Nanobody variants against human FRMD4A

The starting design was a nanobody directed at human FERM domain-containing protein 4A (FRMD4A), modelled with its CDR3 loop lying along a target strand. All structures and outcomes described here were computed, and none was measured in an experiment.

Target sequence: RRCQVHLLDDRKLELLVQPKLLAKELLDLVASHFNLKEKEYFGIAFTDETGHLNWLQLDRRVLEHDFPKKSGPVVLYFCVRFYIESISYLKDNATIELFFLNAKSCIYKELIDVDSEVVFELASYILQEAKGDFSSNEVVRSDLKKLPALPTQALKEHPSLAYCEDRVIEHYKKLNGQTRGQAIVNYMSIVESLPTYGVHYYAVKDKQGIPWWLGLSYKGIFQYDYHDKVKPRKIFQWRQLENLYFREKKFSVEVHDPRRASVTRRTFGHSGIAVHTWYACPALIKSIWAMAISQHQFYLDRK

Starting nanobody: DVQLVESGGGLVQPGGSLRLSCAASGFTFSSYIVGWFRQAPGKEREFIGAISGSGGSTYYAVSEKGRFTISRDNSKNTLYLQMNSLRPEDTAVYYCAKSEYDHDYKIGGRRLFADVWGQGTLVTVSS

A model of the two together, with the target as the first chain:
């Protein structure tokens, strides 16, 4: 089967995938392209027929996943699956550069909630990394047309492109003398501080049919209002969780809450335990389940 | 109509053994996690253990000391509890219970969230 793997550097890897090829072997092939040794942070994803992101399970064959029933190649994405607090924990420059590329892509695609002035500062580090020190306003304006530095939302919030470019230039002039490596570190330091960075979001519903975002990361499981991915309504840290459950269209967490232990004996012998449940189509529930287990295992491996 | 009916309770001497059964009907037995609880006089209902829908994994309460074994026979729609080396403190009403889930993953505790219960069977351990 023909597959197209979108790489983090805007390139594509075209493959004829054999029926027996494991997802792990495909990840190894892509990792070798980048000379990547720290593969544990990365995965290969696809979009299902419902528009939701799913991840290849490394112990399964690539072609055994439920891809959209469309003509043409299977479209796959190489990206960061497991985020960490800071790139300072990474051992290799190849890994750091891929995290930087992943973060730039997320900012440009507006997957991370970020204020316009922060976008302009981030764009200055992109210029410093790609082009070195500031030389002239005209060079910067030309370079910004070529680089994916300014997402559409940031441009729409201001009276002109020229205004946005001038703001970027103001930040950029302050960076003279920064090395490429320093620019990457400074860029990532800002992005890592953003509330929506490093969270995998899933569109779910409660039993009344009200939509929510469910966020999964190494920090735990978060519930957000559907219109606010920034501030969670409920936070379930891994250390508070007792069990995860699923069946068909429902996913549930069992939480130890010591504040509830003193109030009631509502559940049969389960004082201080609460259950929270969300609903989605079976394919999405399985993706949430797989991601939750993998994020918890990643959390345990780092302790 | 979902039903769980326990049987096999009775009077047994300390150190003895007893096997409890739970007959399930009204649902696809193999699709659900099932387990055992007990309630001694004057105490809250206590989790004993549970077994996955396929029978592939079992887990027991942290307080369980390995005297009890849970099994299931999906062809007979029956859940079992084998109790060995019984003690007077094992005297309780034993309940079969069903979860609404077929998959679980343990993070901290070993528990079962049950939605349907049997009526219970009395086990008395007395000399």
């Amino acid at each position: 089967r023909r597959c197209q793997v979108h790489l983090l550097d805007d390139r594509k890897l075209e493959l004829l995938v054999q029926p027996k090829l494991l997802a792990k072997e495909l990840l190894d092939l892509v990792a070798s392209h980048f000379n990547l040794k720290e593969k544990e942070y990365f995965g290969i994803a696809f979009t299902d027929e419902t528009g939701h992101l799913n991840w290849l399970q490394l112990d399964r064959r690539v072609l055994e996943h439920d891809f959209p029933k469309k003509s043409g190649p299977v479209v796959l994405y190489f990206c960061v699956r497991f985020y960490i607090e800071s790139i300072s924990y990474l051992k290799d420059n190849a890994t750091i550069e891929l995290f930087f590329l992943n973060a730039k892509s997320c900012i440009y695609k507006e997957l991370i909630d970020v204020d316009s002035e922060v976008v302009f500062e981030l764009a200055s580090y992109i210029l410093q990394e790609a082009k070195g020190d500031f030389s002239s306003n005209e060079v910067v304006r030309s370079d910004l047309k070529k680089l994916p530095a300014l997402p559409t939302q940031a441009l729409k919030e201001h009276p002109s492109l020229a205004y946005c470019e001038d703001r970027v230039i103001e930040h950029y002039k302050k960076l003279n003398g920064q090395t490429r490596g320093q620019a990457i570190v400074n860029y990532m330091s800002i992005v890592e501080s953003l509330p929506t960075y490093g969270v995998h979001y899933y569109a779910v519903k409660d039993k009344q049919g009200i939509p929510w975002w469910l966020g999964l990361s190494y920090k735990g499981i978060f519930q957000y209002d559907y219109h606010d991915k920034v501030k969670p309504r409920k936070i379930f840290q891994w250390r508070q969780l007792e069990n995860l459950y699923f069946r068909e269209k429902k996913f549930s967490v069992e939480v130890h809450d010591p504040r509830r232990a003193s109030v009631t004996r509502r559940t049969f012998g389960h004082s201080g335990i609460a259950v929270h449940t969300w609903y989605a189509c079976p394919a999405l529930i399985k993706s949430i389940w797989a991601m939750a287990i993998s994020q918890h295992q990643f959390y345990l491996d780092r302790k | 109509d979902v039903q769980l009916v326990e049987s096999g309770g009775g009077l047994v001497q300390p150190g003895g053994s007893l096997r409890l059964s739970c007959a399930a009907s009204g649902f696809t037995f193999s699709s659900y996690i099932v387990g055992w609880f007990r309630q001694a006089p004057g105490k809250e209902r206590e989790f004993i253990g549970a077994i996955s829908g396929s029978g592939g994994s079992t887990y027991y309460a942290v307080s369980e000391k390995g005297r009890f074994t849970i099994s299931r026979d999906n062809s007979k729609n029956t859940l079992y509890l084998q109790m060995n080396s019984l003690r007077p403190e094992d005297t309780a009403v034993y309940y079969c219970a069903k979860s609404e889930y077929d998959h679980d993953y343990k993070i901290g505790g070993r528990r079962l969230f049950a939605d349907v219960w049997g009526q219970g069977t009395l086990v008395t351990v007395s000399s």

Numbering runs sequentially along each chain, without an antibody scheme. In CDR3, His103, Tyr105 and Ile107 paired their backbones with target Phe246, Leu244 and Glu242, while their side chains reached toward neighbouring helices. Binder Tyr101, Asp104 and Phe113 gathered around target Tyr245, and binder Glu100 and Asp102 formed salt bridges with target Lys250 and Arg247, respectively. Framework residues Arg45 and Trp117 rested against target Phe268. Each variant was compared with its parent, the best design at that point.

His103Leu/Gly109Tyr ranked lower than the starting design. His103 had lain against target Phe246 and Trp289, and the Gly109 backbone had hydrogen-bonded to target Glu242. The variant could not be placed reliably. Leucine may have fitted the aromatic neighbours less well, or tyrosine may have strained a loop that needed glycine, but the two effects could not be separated.

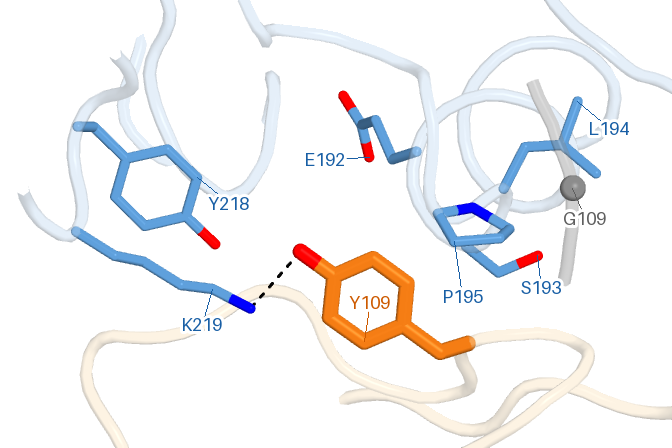
Gly109Tyr near target Leu194, Pro195 and Tyr218, with the parent overlaid on the new pose, the old side chain gray, the new one orange and target residues blue. These views use one predicted model apiece and draw its polar contacts as dashes; a bond that most other predictions lack is treated as absent in the text.

Arg111Thr/Ala114Met improved predicted binding and became the parent. Arg111 had stretched across target Glu254 and Ile273, whereas Thr111 made a backbone hydrogen bond to target Asn243. Binder Asp102 also gained backbone pairing with target Phe246. Position 114 had no consistent target contact before or after. The shorter threonine may have let CDR3 settle against the strand, though methionine could also have helped by shaping the loop.

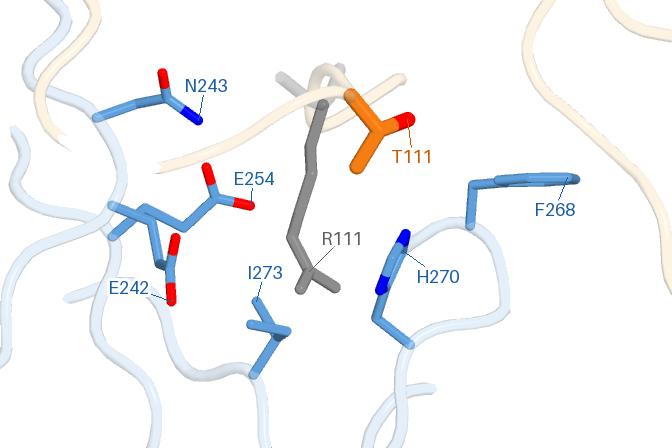
Arg111Thr with target Asn243, Glu254 and Ile273.

With Thr111Trp, predicted affinity fell sharply. Threonine had held its backbone against target Asn243, and the tryptophan variant gave no dependable pose. A bulky indole was perhaps hard to accommodate so near the strand.

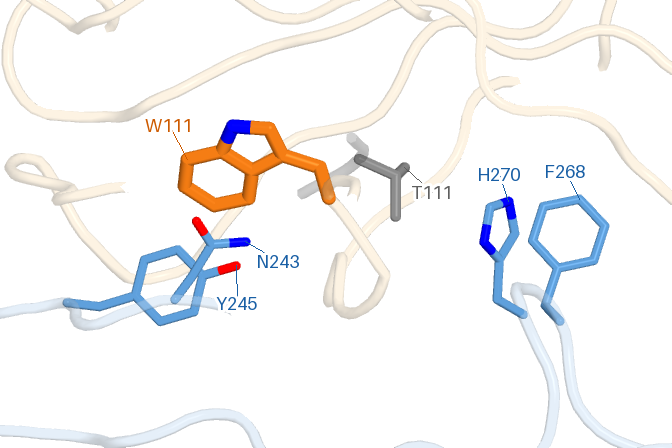
Thr111Trp with target Asn243, Tyr245, Phe268 and His270.

Tyr105His ranked far lower than the parent. The tyrosine had nestled among target Leu244, Trp289, Ile293 and His296, hydrogen-bonding to His296 and Gln297. The variant's placement was uncertain. The smaller, more polar histidine probably could neither fill this space between strand and helix nor reach the same partners.

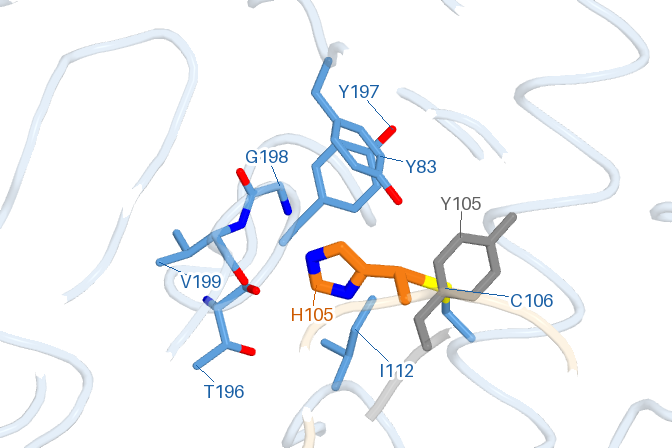
Tyr105His near target Tyr83, Thr196 and Tyr197, with the parent overlaid on the new pose.

Predicted affinity rose with Phe113Tyr, which was carried forward. Both rings lay against target Tyr245 and Val275, and both residues made a backbone hydrogen bond to that tyrosine. The added hydroxyl thus preserved the aromatic packing, but the contacts did not explain the gain.

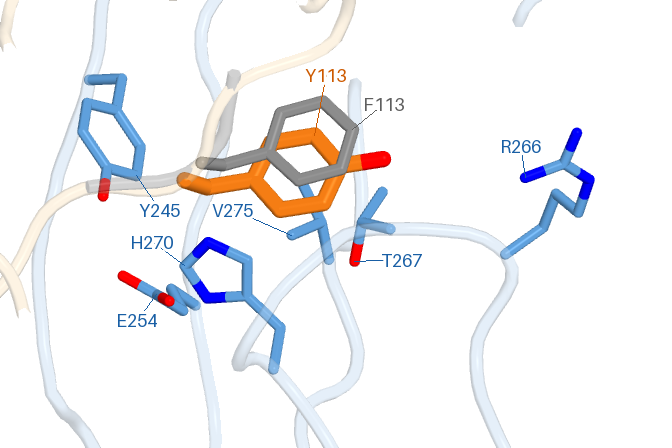
Phe113Tyr with target Tyr245, His270 and Val275.

Tyr101His greatly reduced predicted binding. Tyr101 had covered target Tyr245, Phe246, Lys250 and Ser252 and hydrogen-bonded to the serine. No trustworthy pose emerged for histidine, whose shorter reach may have kept it from combining broad packing with that polar contact.

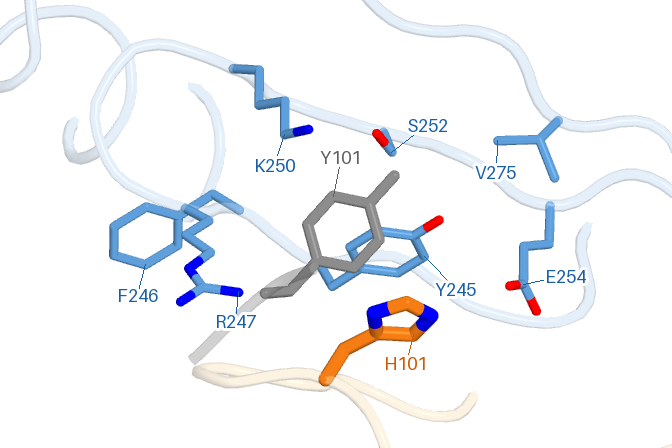
Tyr101His with target Tyr245, Phe246, Lys250 and Ser252.

Tyr113Thr ranked far lower. It removed the ring that had rested on target Tyr245 and Val275, and the nanobody no longer had a well-defined position. A short, branched side chain was probably a poor substitute for a flat aromatic face.

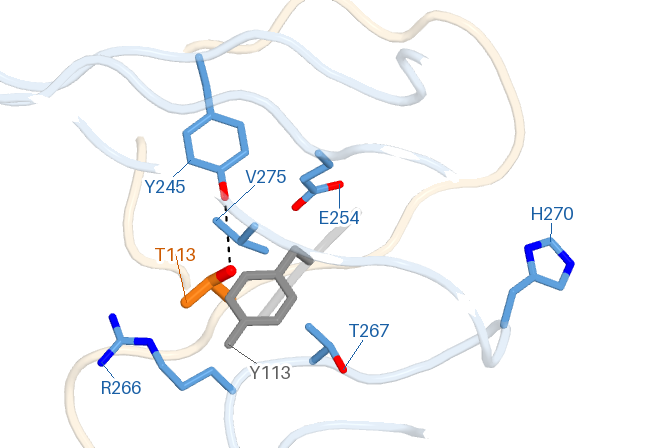
Tyr113Thr with target Tyr245, Glu254 and Val275.

Thr111Trp, now made in the parent carrying Tyr113, again caused a large fall in predicted affinity. Here the indole was modelled against target Asn243 and Tyr245, replacing threonine's backbone hydrogen bond to Asn243. Binder Arg110 gained backbone hydrogen bonds to target Glu242 and Asn243, but Gly108 and Gly109 lost backbone pairing with target Leu241 and Glu242. In CDR1, a hydrogen bond to target Arg247 passed from Ser31 to Tyr32. The new packing seemed to come at the cost of a rearranged loop.

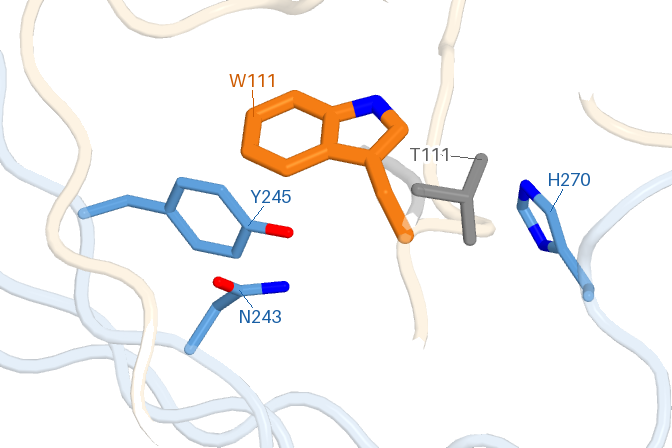
Thr111Trp with target Asn243, Tyr245 and His270.

Predicted binding was strongly reduced by Tyr105Phe. The mutation removed only the hydroxyl, yet left no reliable pose. Since tyrosine had hydrogen-bonded to target His296 and Gln297, this result and the histidine variant together suggested that the site needed both a full-sized ring and a polar tip.

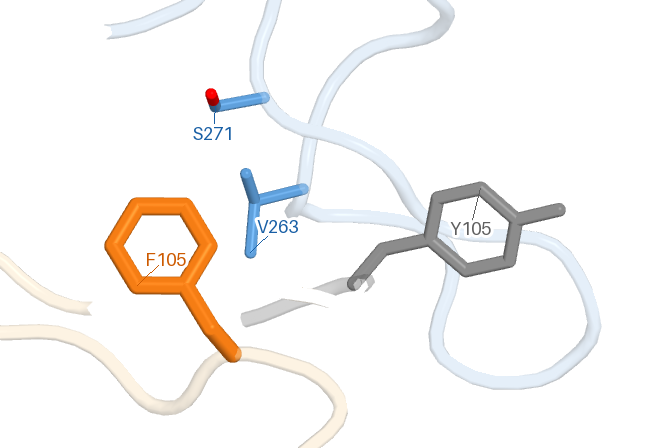
Tyr105Phe near target Val263 and Ser271, with the parent overlaid on the new pose.

Asp104Gly/Thr111Asn left predicted binding essentially unchanged, and the parent was kept. Asp104 had leaned on target Tyr245, while glycine only grazed that area. Asn111 retained the backbone hydrogen bond to target Asn243. Binder Arg110 picked up contacts with target Glu242 and Asn243, while Gly108 and Gly109 lost some backbone pairing and Arg45 left target Phe268. Aspartate may have contributed little and asparagine stood in for threonine, although opposing effects could have cancelled.

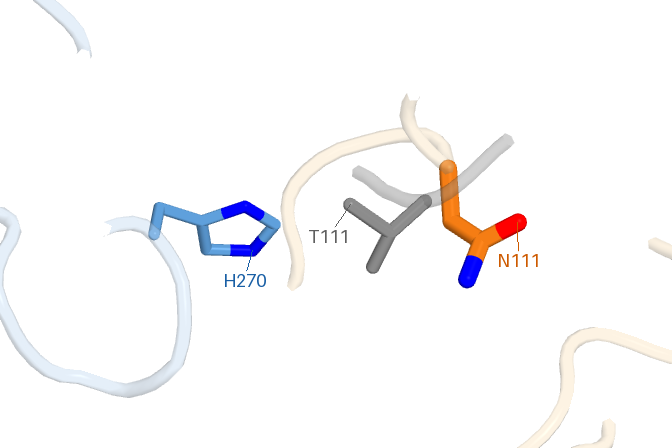
Thr111Asn with target His270.

Asp104Leu ranked far higher and became the parent. Leucine kept the contact with target Tyr245 and extended it to Asn243, although binder Gly108 lost its backbone pairing with target Leu241. Aspartate had made no salt bridge here. A nonpolar side chain probably covered the tyrosine ring better and avoided the cost of partly burying a charge, whereas glycine would have removed the charge without adding packing.

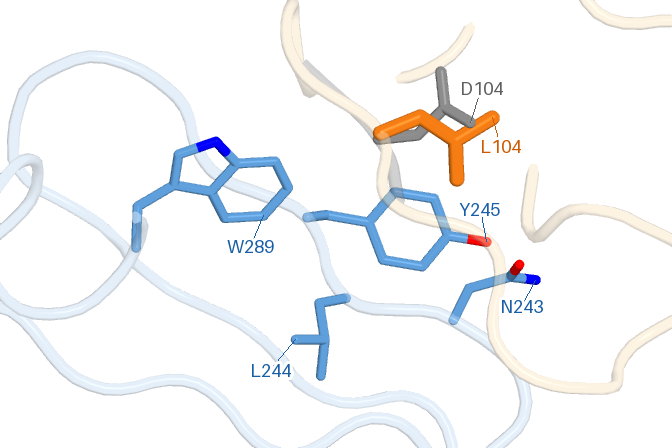
Asp104Leu with target Asn243, Leu244, Tyr245 and Trp289.

For Tyr101Val/Ile107Trp, predicted affinity fell steeply. Val101 still touched target Tyr245 and Phe246 and now met Arg247, but lost Lys250 and Ser252, including the hydrogen bond. Ile107 had fitted among target Trp238, Leu241, Leu244 and His296. Tryptophan gave up the Trp238 contact while adding hydrogen bonds to His296 and the Leu241 backbone. Binder Asp102, Gly109 and Tyr113 all lost backbone hydrogen bonds, as the framework gained contacts around target Phe268. This suggested a shift in how CDR3 sat, which either mutation could have caused.

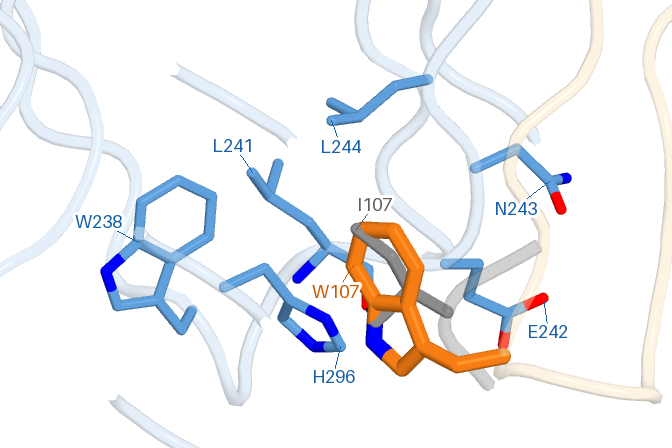
Ile107Trp with target Trp238, Leu241, Leu244 and His296.

Tyr113Gly reduced predicted binding. In this parent the ring had touched target Tyr245, His270 and Val275. Glycine lost that packing, but kept the backbone hydrogen bond to Tyr245 and added one to target Glu254. Binder Ile33, Lys106 and Arg110 gained contacts, while Asp102 lost its salt bridge to target Arg247 and Gly109 its bond to target Glu242. Glycine's flexibility may have allowed more compensation than threonine did, though the two had different parents.

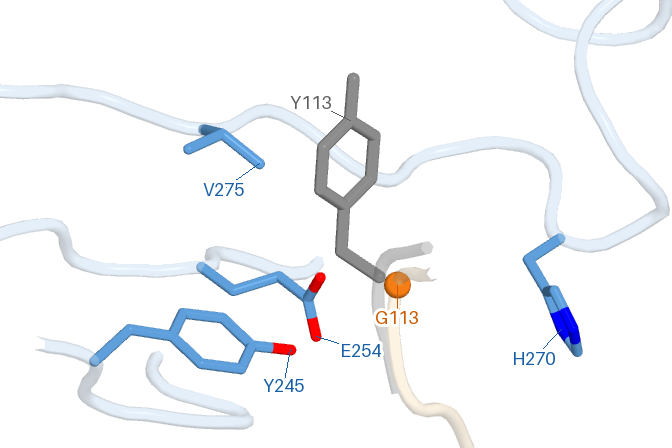
Tyr113Gly with target Tyr245, Glu254, His270 and Val275.

His103Leu/Ile107Gln ranked far lower than the parent. His103 had packed against target Phe246 and Trp289, and Ile107 against the largely nonpolar patch around target Trp238 and Leu241. The variant yielded no credible pose. Polar glutamine plausibly suited that patch poorly, but neither mutation was tested alone.

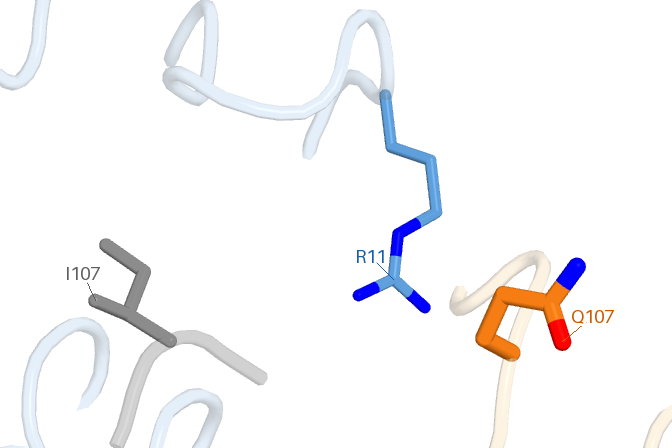
Ile107Gln near target Arg11, with the parent overlaid on the new pose.

The best design overall was Asp104Leu/Arg111Thr/Phe113Tyr/Ala114Met. It ranked far higher than the start, and its interface was predicted with confidence.

Final nanobody: DVQLVESGGGLVQPGGSLRLSCAASGFTFSSYIVGWFRQAPGKEREFIGAISGSGGSTYYAVSEKGRFTISRDNSKNTLYLQMNSLRPEDTAVYYCAKSEYDHLYKIGGRTLYMDVWGQGTLVTVSS

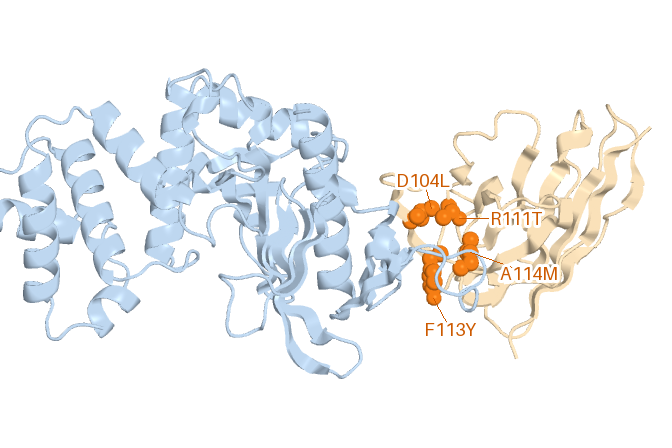
The final complex, with the target pale blue, the binder pale orange and side chains that differ from the start as orange spheres.

The predictions favored a CDR3 whose backbone paired with target residues Glu242 to Phe246. They favored tyrosine at binder position 105, reaching target His296 and Gln297, and at 101, reaching target Ser252. Around target Tyr245 they preferred nonpolar leucine at 104 and an aromatic ring at 113, with tyrosine ahead of phenylalanine. A small polar residue appeared to suit 111. His103, Ile107 and Gly109 seemed best retained, on the evidence of paired mutations only, and the salt bridges of Glu100 and Asp102 persisted in the best design without being tested directly. The changes to avoid were tryptophan at 111, loss of the ring at 113, and smaller replacements for Tyr101 or Tyr105, down to the removal of the Tyr105 hydroxyl alone.